A minibinder for a bacterial DNA repair methyltransferase

Our target was a bacterial methylated-DNA--[protein]-cysteine S-methyltransferase. Its binding site spanned several helices and loops, where hydrophobic patches lay among many arginines and a few acidic residues.

The target sequence: MSPALYEAGYSSTSRVYERAHEQLGMTPATYARGGAGIGIAYVTVPTSLGRLVVAASERGVCRVALGDNAAALKADLLAEFPAARVVQDKSGKLHGWVTAILAYLDGREPDLDLPLDIRATAFQRRVWQELQKIPFGQTRTYTEVARRIGQPTAVRAVARACAMNPAALVIPCHRVVRENGDLGGYRWGIERKRSLLTKENGDMQKLGNRRSSG

The starting binder, 69 residues long, met it with two helices: QDEEEEEMEEILEIILYLFGQLESLMKRARNTGDPEQREFLEEMVEDIEQELEELFDMREYIKEMRRRQ

This is the structural model for those sequences.
Amino acid sequence: MSPALYEAGYSSTSRVYERAHEQLGMTPATYARGGAGIGIAYVTVPTSLGRLVVAASERGVCRVALGDNAAALKADLLAEFPAARVVQDKSGKLHGWVTAILAYLDGREPDLDLPLDIRATAFQRRVWQELQKIPFGQTRTYTEVARRIGQPTAVRAVARACAMNPAALVIPCHRVVRENGDLGGYRWGIERKRSLLTKENGDMQKLGNRRSSG
Amino acid sequence: QDEEEEEMEEILEIILYLFGQLESLMKRARNTGDPEQREFLEEMVEDIEQELEELFDMREYIKEMRRRQ
């Protein structure tokens, strides 16, 4: 690869890290490590969608992610929480929450209500709270979500907030789609989004009308 | 004065959060074998980089205002 292509500053990633150094005197990860020492416990389990990681602080779930590789999921977690002491949960303290998520994925329980400890901008909080109102087996468009949060022109910003969701399934961003029937994107893979939506529609029929009655 | 410093710290907290997200998304983009997923993740990275640039600009603006006093 040509050094001129990369060294000419075409990488915007290099630019933001240079600006971080100018303003902080160090990398953002090093700066964050100087401040916080919070404990995060995690567990990785197999699911029908691949590997699932659940990570939590003492206040609640701070990460639910899906992937194909447990080591890669751990690496993502470490990158996202550089200031945290991240340890594998060997005591079973996350067991109840993992069990709830697995029951949800198996279609045995349509509701997933876990305590969250996530960082959110005011806009992200509004979007994510609106997503949590979308019933199991239903979808909304990005435009509908933008309208419901009172910002009907912010459709792209809504899509970005959905993509930034740190807690898959618990905040059901997979339930937001485009008006033309296109699924849009999904942080953990479009095929997983398709699988989730297909299964929720099928499980809705099996769970009976009483739990899903409108 | 103190309000300007408090605002600078709030912006800094957002910057640190966004860098954590940036790192995670870049790793996932690098590790996916799906070209369409990689493009989606790279678009998310670009969006975060744009937001970071705006936040850095905002901090520089606040610093300039403090210097004028």
């Amino acid at each position: 690869m040509s050094p001129a292509l990369y060294e000419a500053g075409y990488s915007s990633t290099s630019r933001v890290y240079e600006r971080a150094h100018e303003q902080l005197g160090m990398t953002p990860a090093t700066y964050a490590r100087g401040g916080a020492g919070i404990g995060i416990a995690y567990v990785t389990v197999p699911t029908s969608l691949g590997r699932l990681v659940v990570a939590a602080s003492e206040r609640g779930v701070c990460r639910v992610a899906l992937g194909d590789n447990a080591a890669a999921l751990k690496a993502d977690l470490l990158a996202e929480f550089p200031a945290a002491r991240v340890v594998q949960d060997k005591s079973g303290k996350l067991h109840g929450w993992v069990t709830a998520i697995l029951a949800y994925l198996d279609g045995r329980e349509p509701d997933l209500d876990l305590p969250l400890d996530i960082r959110a901008t005011a806009f992200q909080r509004r979007v994510w709270q609106e997503l949590q109102k979308i019933p199991f087996g239903q979808t909304r468009t990005y435009t509908e979500v933008a309208r419901r949060i009172g910002q009907p022109t912010a459709v792209r910003a809504v899509a970005r907030a959905c993509a930034m969701n740190p807690a898959a399934l618990v905040i059901p961003c997979h339930r937001v789609v485009r008006e033309n029937g296109d699924l849009g994107g999904y942080r953990w893979g479009i095929e997983r989004k398709r699988s989730l939506l297909t299964k929720e529609n099928g499980d809705m029929q099996k769970l009976g009308n009483r739990r899903s009655s409108g | 004065q103190d309000e300007e410093e408090e605002e600078m710290e709030e912006i800094l907290e957002i910057i640190l959060y966004l860098f954590g997200q940036l790192e995670s998304l870049m790793k996932r983009a690098r590790n996916t074998g799906d070209p369409e997923q990689r493009e989606f993740l790279e678009e998310m990275v670009e969006d975060i980089e744009q937001e970071l640039e705006e936040l850095f600009d905002m901090r520089e603006y606040i610093k300039e205002m403090r210097r004028r006093q």

Nothing was measured at the bench; all structures and outcomes were computed. Each candidate was made from the best binder so far, the working design, and compared with it.

The first candidate carried G20S and E23F, both in helix 1. The takeaway was that predicted binding deteriorated sharply. Binder G20 had only grazed target A79 and E80, while E23 had hydrogen-bonded to target Y17. Phenylalanine cannot make that bond, a possible cause, but no reliable structure emerged to check.

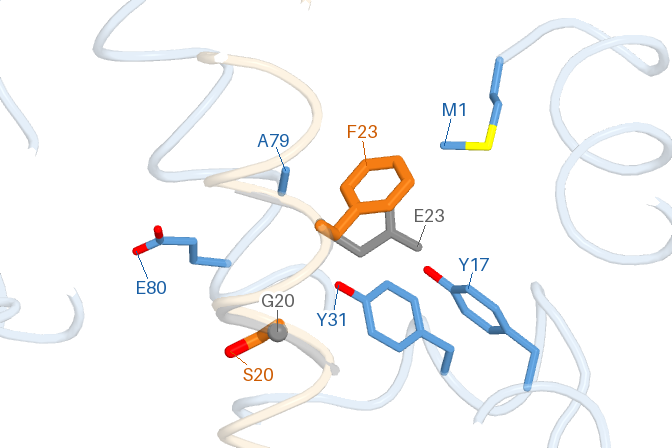
E23F and G20S near target Y17, A79 and E80, with old side chains gray, new ones orange and target residues blue. In every panel, a dashed line is a polar contact in that particular model; only those that persist from model to model count as bonds in the text.

Next came L52M and E53Q in helix 2. Edited this way, the binder was expected to bind less strongly. Binder L52 had rested on target V16, and E53 had formed salt bridges with target R15 and R19. The new arrangement was uncertain, though removing a negative charge beside two arginines plausibly hurt.

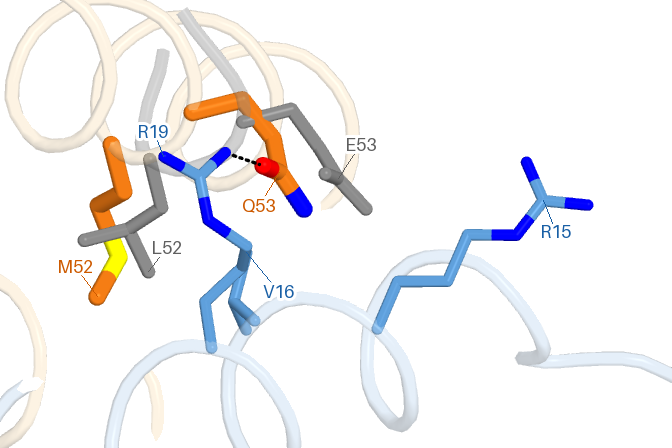
E53Q and L52M beside target R15, V16 and R19.

What E23Q and I48L produced was weaker predicted binding. The first replacement neutralized the hydrogen-bond partner of target Y17; the second changed the branching of a side chain lying against target M164. Both looked conservative, and without a dependable pose neither could be singled out.

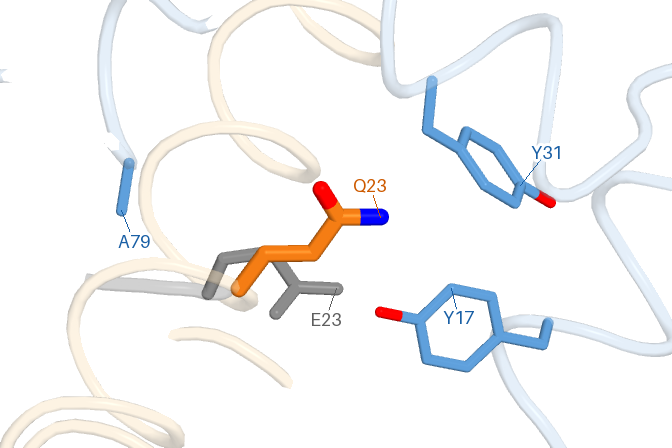
E23Q near target Y17, Y31 and A79.

Against the working design, K27S with R28E was predicted to be far stronger. In helix 1, K27 had scarcely reached target D76, whereas serine hydrogen-bonded to it. Binder R28 had paired with D76 but sat near the like charge of target R192. Glutamate instead formed salt bridges with target R63 and R187, keeping contact with W188. Together these gains apparently outweighed placing an acid near D76, and both replacements were carried forward.

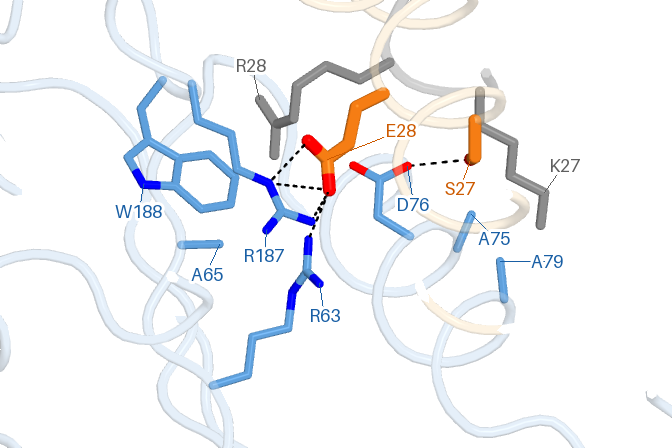
R28E and K27S among target R63, D76, R187 and W188.

After E49V and F56L, modelled binding appeared about unchanged. Valine gave up hydrogen bonds to target S12 and T13 but still touched S12 and V16. Leucine kept phenylalanine's contacts with target R19 and Q23, losing V16 and A20. Perhaps the remaining nonpolar contact sufficed. The working design stayed as it was.

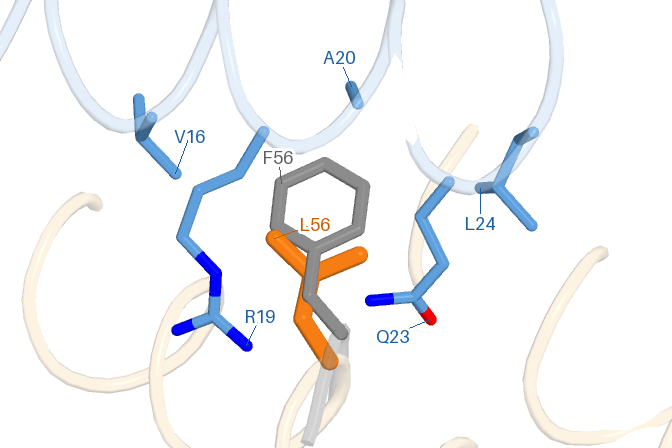
F56L near target V16, R19, A20 and Q23.

For E28D with E53D, the computation gave much weaker binding. Each acid kept its charge and lost one carbon. Binder D53 still paired with target R19, though no longer with R15. Binder D28 lost both salt bridges, to target R63 and R187, yet remained near the negative D76. That suggested an acid too short to reach its partners.

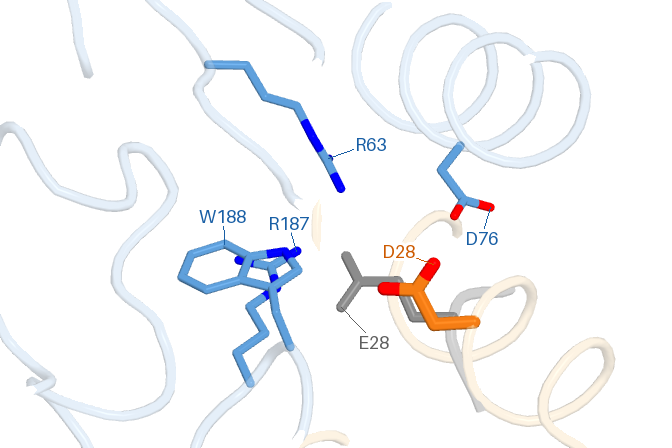
E28D amid target R63, D76, R187 and W188.

Then G20S and E53D were combined, and here predicted binding improved. Serine supplied a hydrogen bond to target R119 that glycine had lacked, although binder Y17 lost its bond to that residue's backbone. Aspartate this time bridged both target R15 and R19. Both replacements joined the working design. Each had appeared in a losing pair, which cast suspicion on their earlier companions, E23F and E28D.

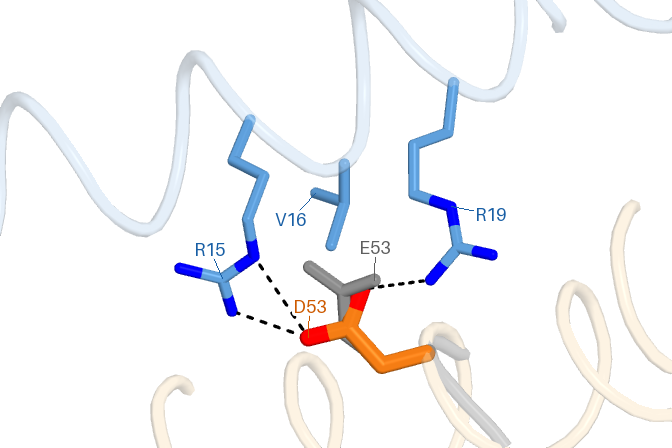
E53D beside target R15, V16 and R19.

With L16M and S20K, the binder was expected to hold far less strongly. Binder L16 had nestled against target P28 and Y31, but methionine found no lasting contact. Lysine traded serine's bond to target R119 for contact with Y31 and E80. The binder also shifted, and its F19 and L22 came off target Y17, so the damage seemed to spread along helix 1.

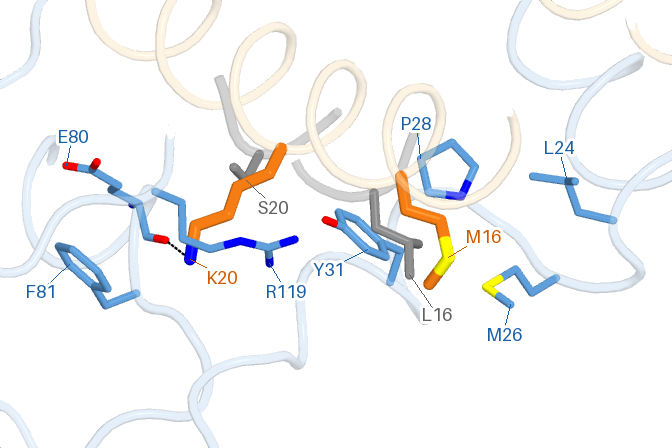
S20K and L16M near target P28, Y31, E80 and R119.

I14D and E28L together produced much weaker binding in the model. Aspartate made closer contact with target T121 than isoleucine had. Leucine still lay against target W188 but could not form salt bridges with R63 and R187, and binder serines 20, 24 and 27 all lost hydrogen bonds. Hydrophobic contact was probably a poor substitute for that polar network.

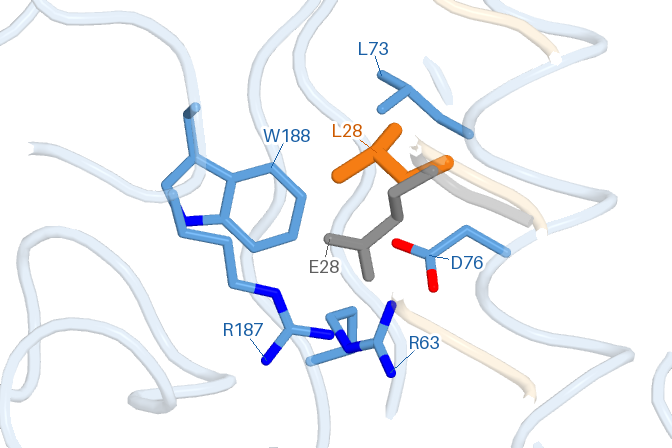
E28L among target R63, D76, R187 and W188.

Set beside the working design, L16W with F56Q came out weaker in the prediction. The bulky tryptophan kept target Y31 but exchanged P28 for M26. Glutamine abandoned phenylalanine's seat on target R19, A20 and Q23, merely brushing L24. The binder moved, and its E23 lost the bond to target Y17. Either replacement could have been responsible.

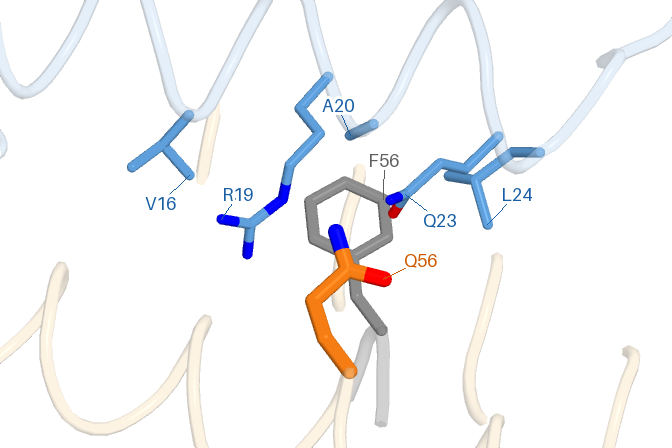
F56Q near target R19, A20, Q23 and L24.

Binding after E28Q and I48W was predicted to be greatly reduced. Glutamine preserved contact with target D76 and W188 and hydrogen-bonded to R187, but the salt bridges were gone. Tryptophan kept target M164 and added R160. With so much contact retained, the missing charge was a likely culprit, though the larger ring may also have disturbed the fit.

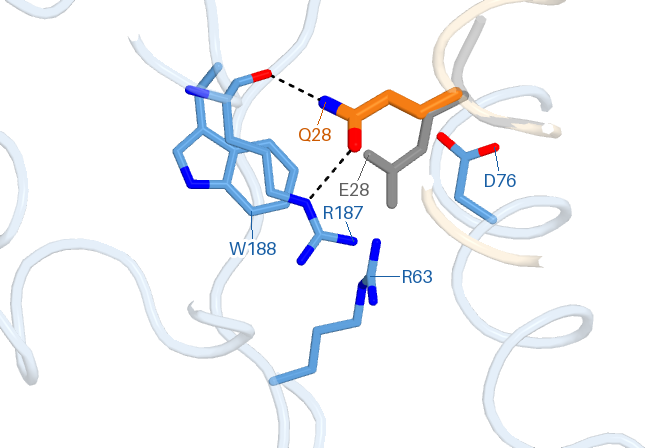
E28Q beside target R63, D76, R187 and W188.

Computed binding for D57E with R59T, late in helix 2, was essentially unaltered. The longer acid maintained the salt bridge to target R19, while threonine exchanged arginine's hydrogen bond to target Q23 for contact with L24. Nearby, binder K63 gained a bond to the backbone of target Q23, and binder E60 lost its salt bridge. These trades seemed to cancel, and neither replacement was kept.

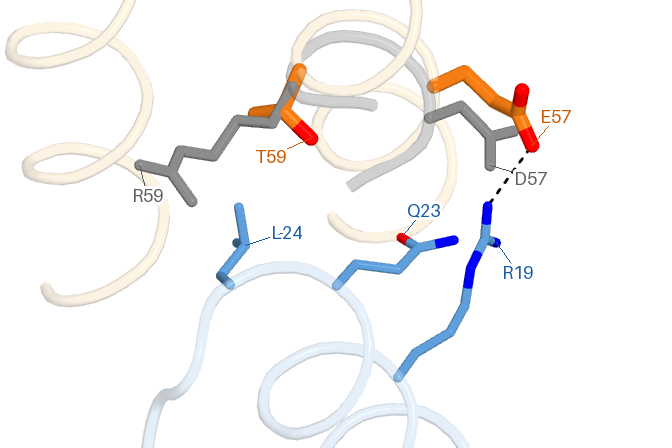
R59T and D57E near target R19, Q23 and L24.

The takeaway for F19V with S27E was a steep fall in predicted binding. Binder F19 had covered a patch formed by target V16, Y17, A20 and P28, which valine was probably too small to fill. Glutamate put a negative charge where serine had bonded to target D76. Both explanations remained conjecture, because the binder could not be placed with confidence.

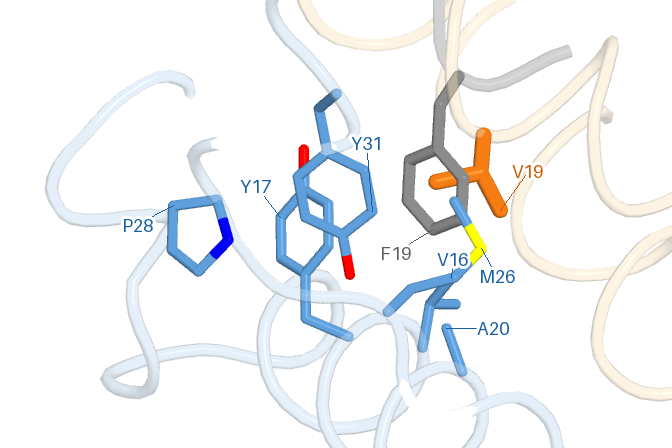
F19V near target V16, Y17, A20 and P28.

Given F40Y and E49D, the binder was expected to bind far less strongly. Yet tyrosine touched the same target residues as phenylalanine, namely A163 and the loop from G185 to R187. Aspartate lost target V16 but still made hydrogen bonds at S12 and T13. The contacts did not explain so large a drop.

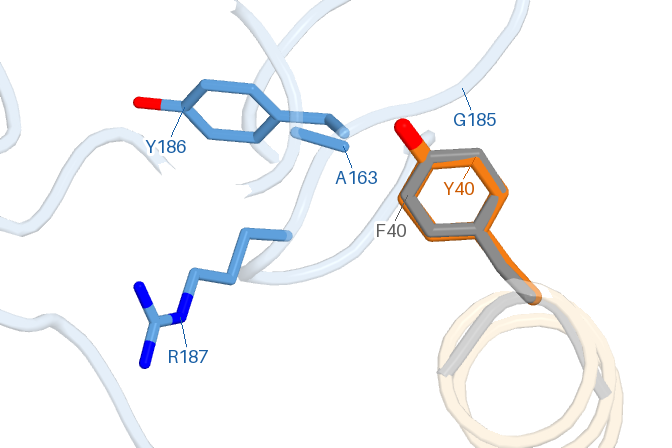
F40Y against target A163, G185, Y186 and R187.

What S27V and Q37W yielded was much weaker computed binding. Valine, having no hydroxyl, lost the hydrogen bond to target D76. Tryptophan lay along target G185 to R187 but gave up glutamine's bond to the R187 backbone and its contacts with W188 and G189. Added nonpolar surface apparently did not repay the lost polar contacts.

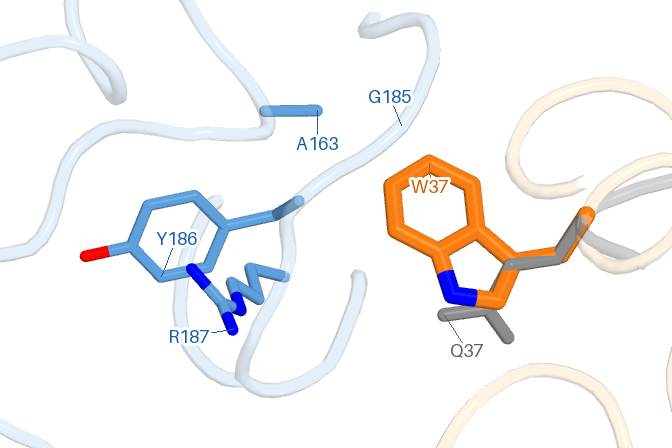
Q37W near target G185, Y186 and R187, with the old binder laid onto the new pose.

Compared with the working design, Q21H with F56D was modelled as far weaker. Binder Q21 had hydrogen-bonded to target E80 and touched M164, a geometry histidine might not reproduce. Aspartate offered little to replace the broad ring of binder F56 against target R19, A20 and Q23. No trustworthy pose was available to test either idea.

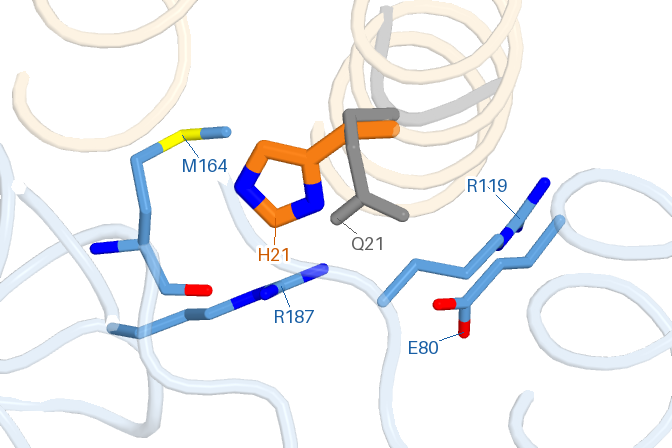
Q21H near target E80, R119, M164 and R187, with the variant laid onto the earlier design's pose.

After L16R and M44R, predicted binding was sharply reduced. Binder R16 bonded to the backbone of target T30 but lost leucine's packing against P28 and Y31. Binder R44 kept target A163 and lost M164, while the bond from binder S20 to target R119 also disappeared. Positive side chains probably suited neither these hydrophobic patches nor their arginine-rich surroundings.

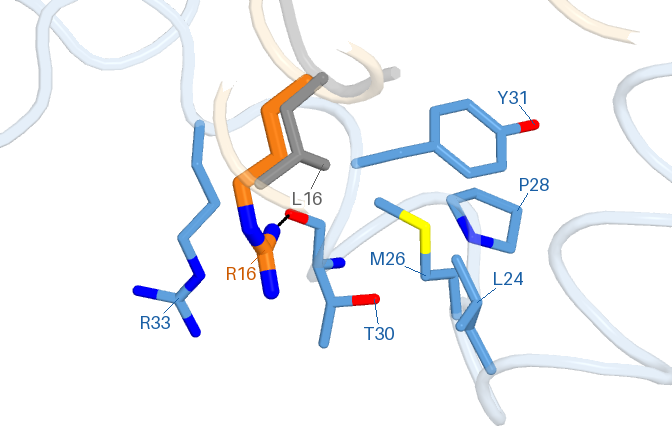
L16R near target P28, T30 and Y31.

The best design overall was the seventh candidate, carrying G20S, K27S, R28E and E53D, and it was predicted to bind far better than the start.

Its sequence: QDEEEEEMEEILEIILYLFSQLESLMSEARNTGDPEQREFLEEMVEDIEQELDELFDMREYIKEMRRRQ

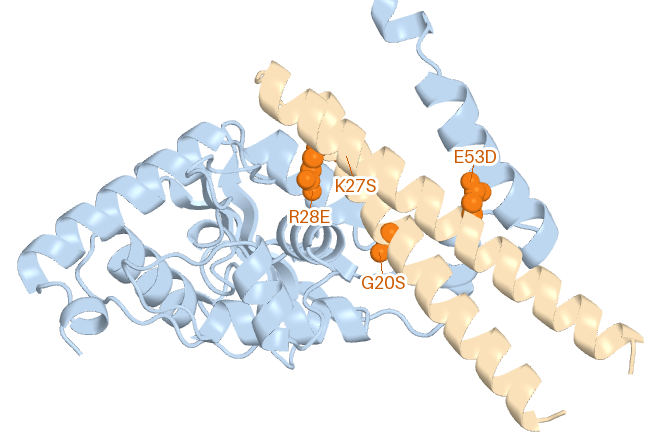
The final complex, with the target pale blue, the binder pale orange and side chains that differ from the start as orange spheres.

So what did this target want? On binder helix 1, the predictions favored glutamate at 28, with both the charge and the reach for target R63 and R187. They favored small hydrogen-bonding serines at 20 and 27, facing target R119 and D76, and retention of binder Q21 and E23. Beside this polar network, binder L16 and F19 covered the hydrophobic surface around target P28.

On helix 2, they favored acids at 53 and 57 facing target R15 and R19, glutamine at 37 for the backbone of target R187, and hydrophobic F40, M44 and I48 over target A163 and M164. Position 56 accepted phenylalanine or leucine. Because replacements always came in pairs, these individual preferences remained inferences. The predictions argued against shortening or neutralizing binder E28, trading hydrogen bonds for nonpolar bulk at 23, 27 or 37, and putting polar or charged side chains at 16, 44 or 56.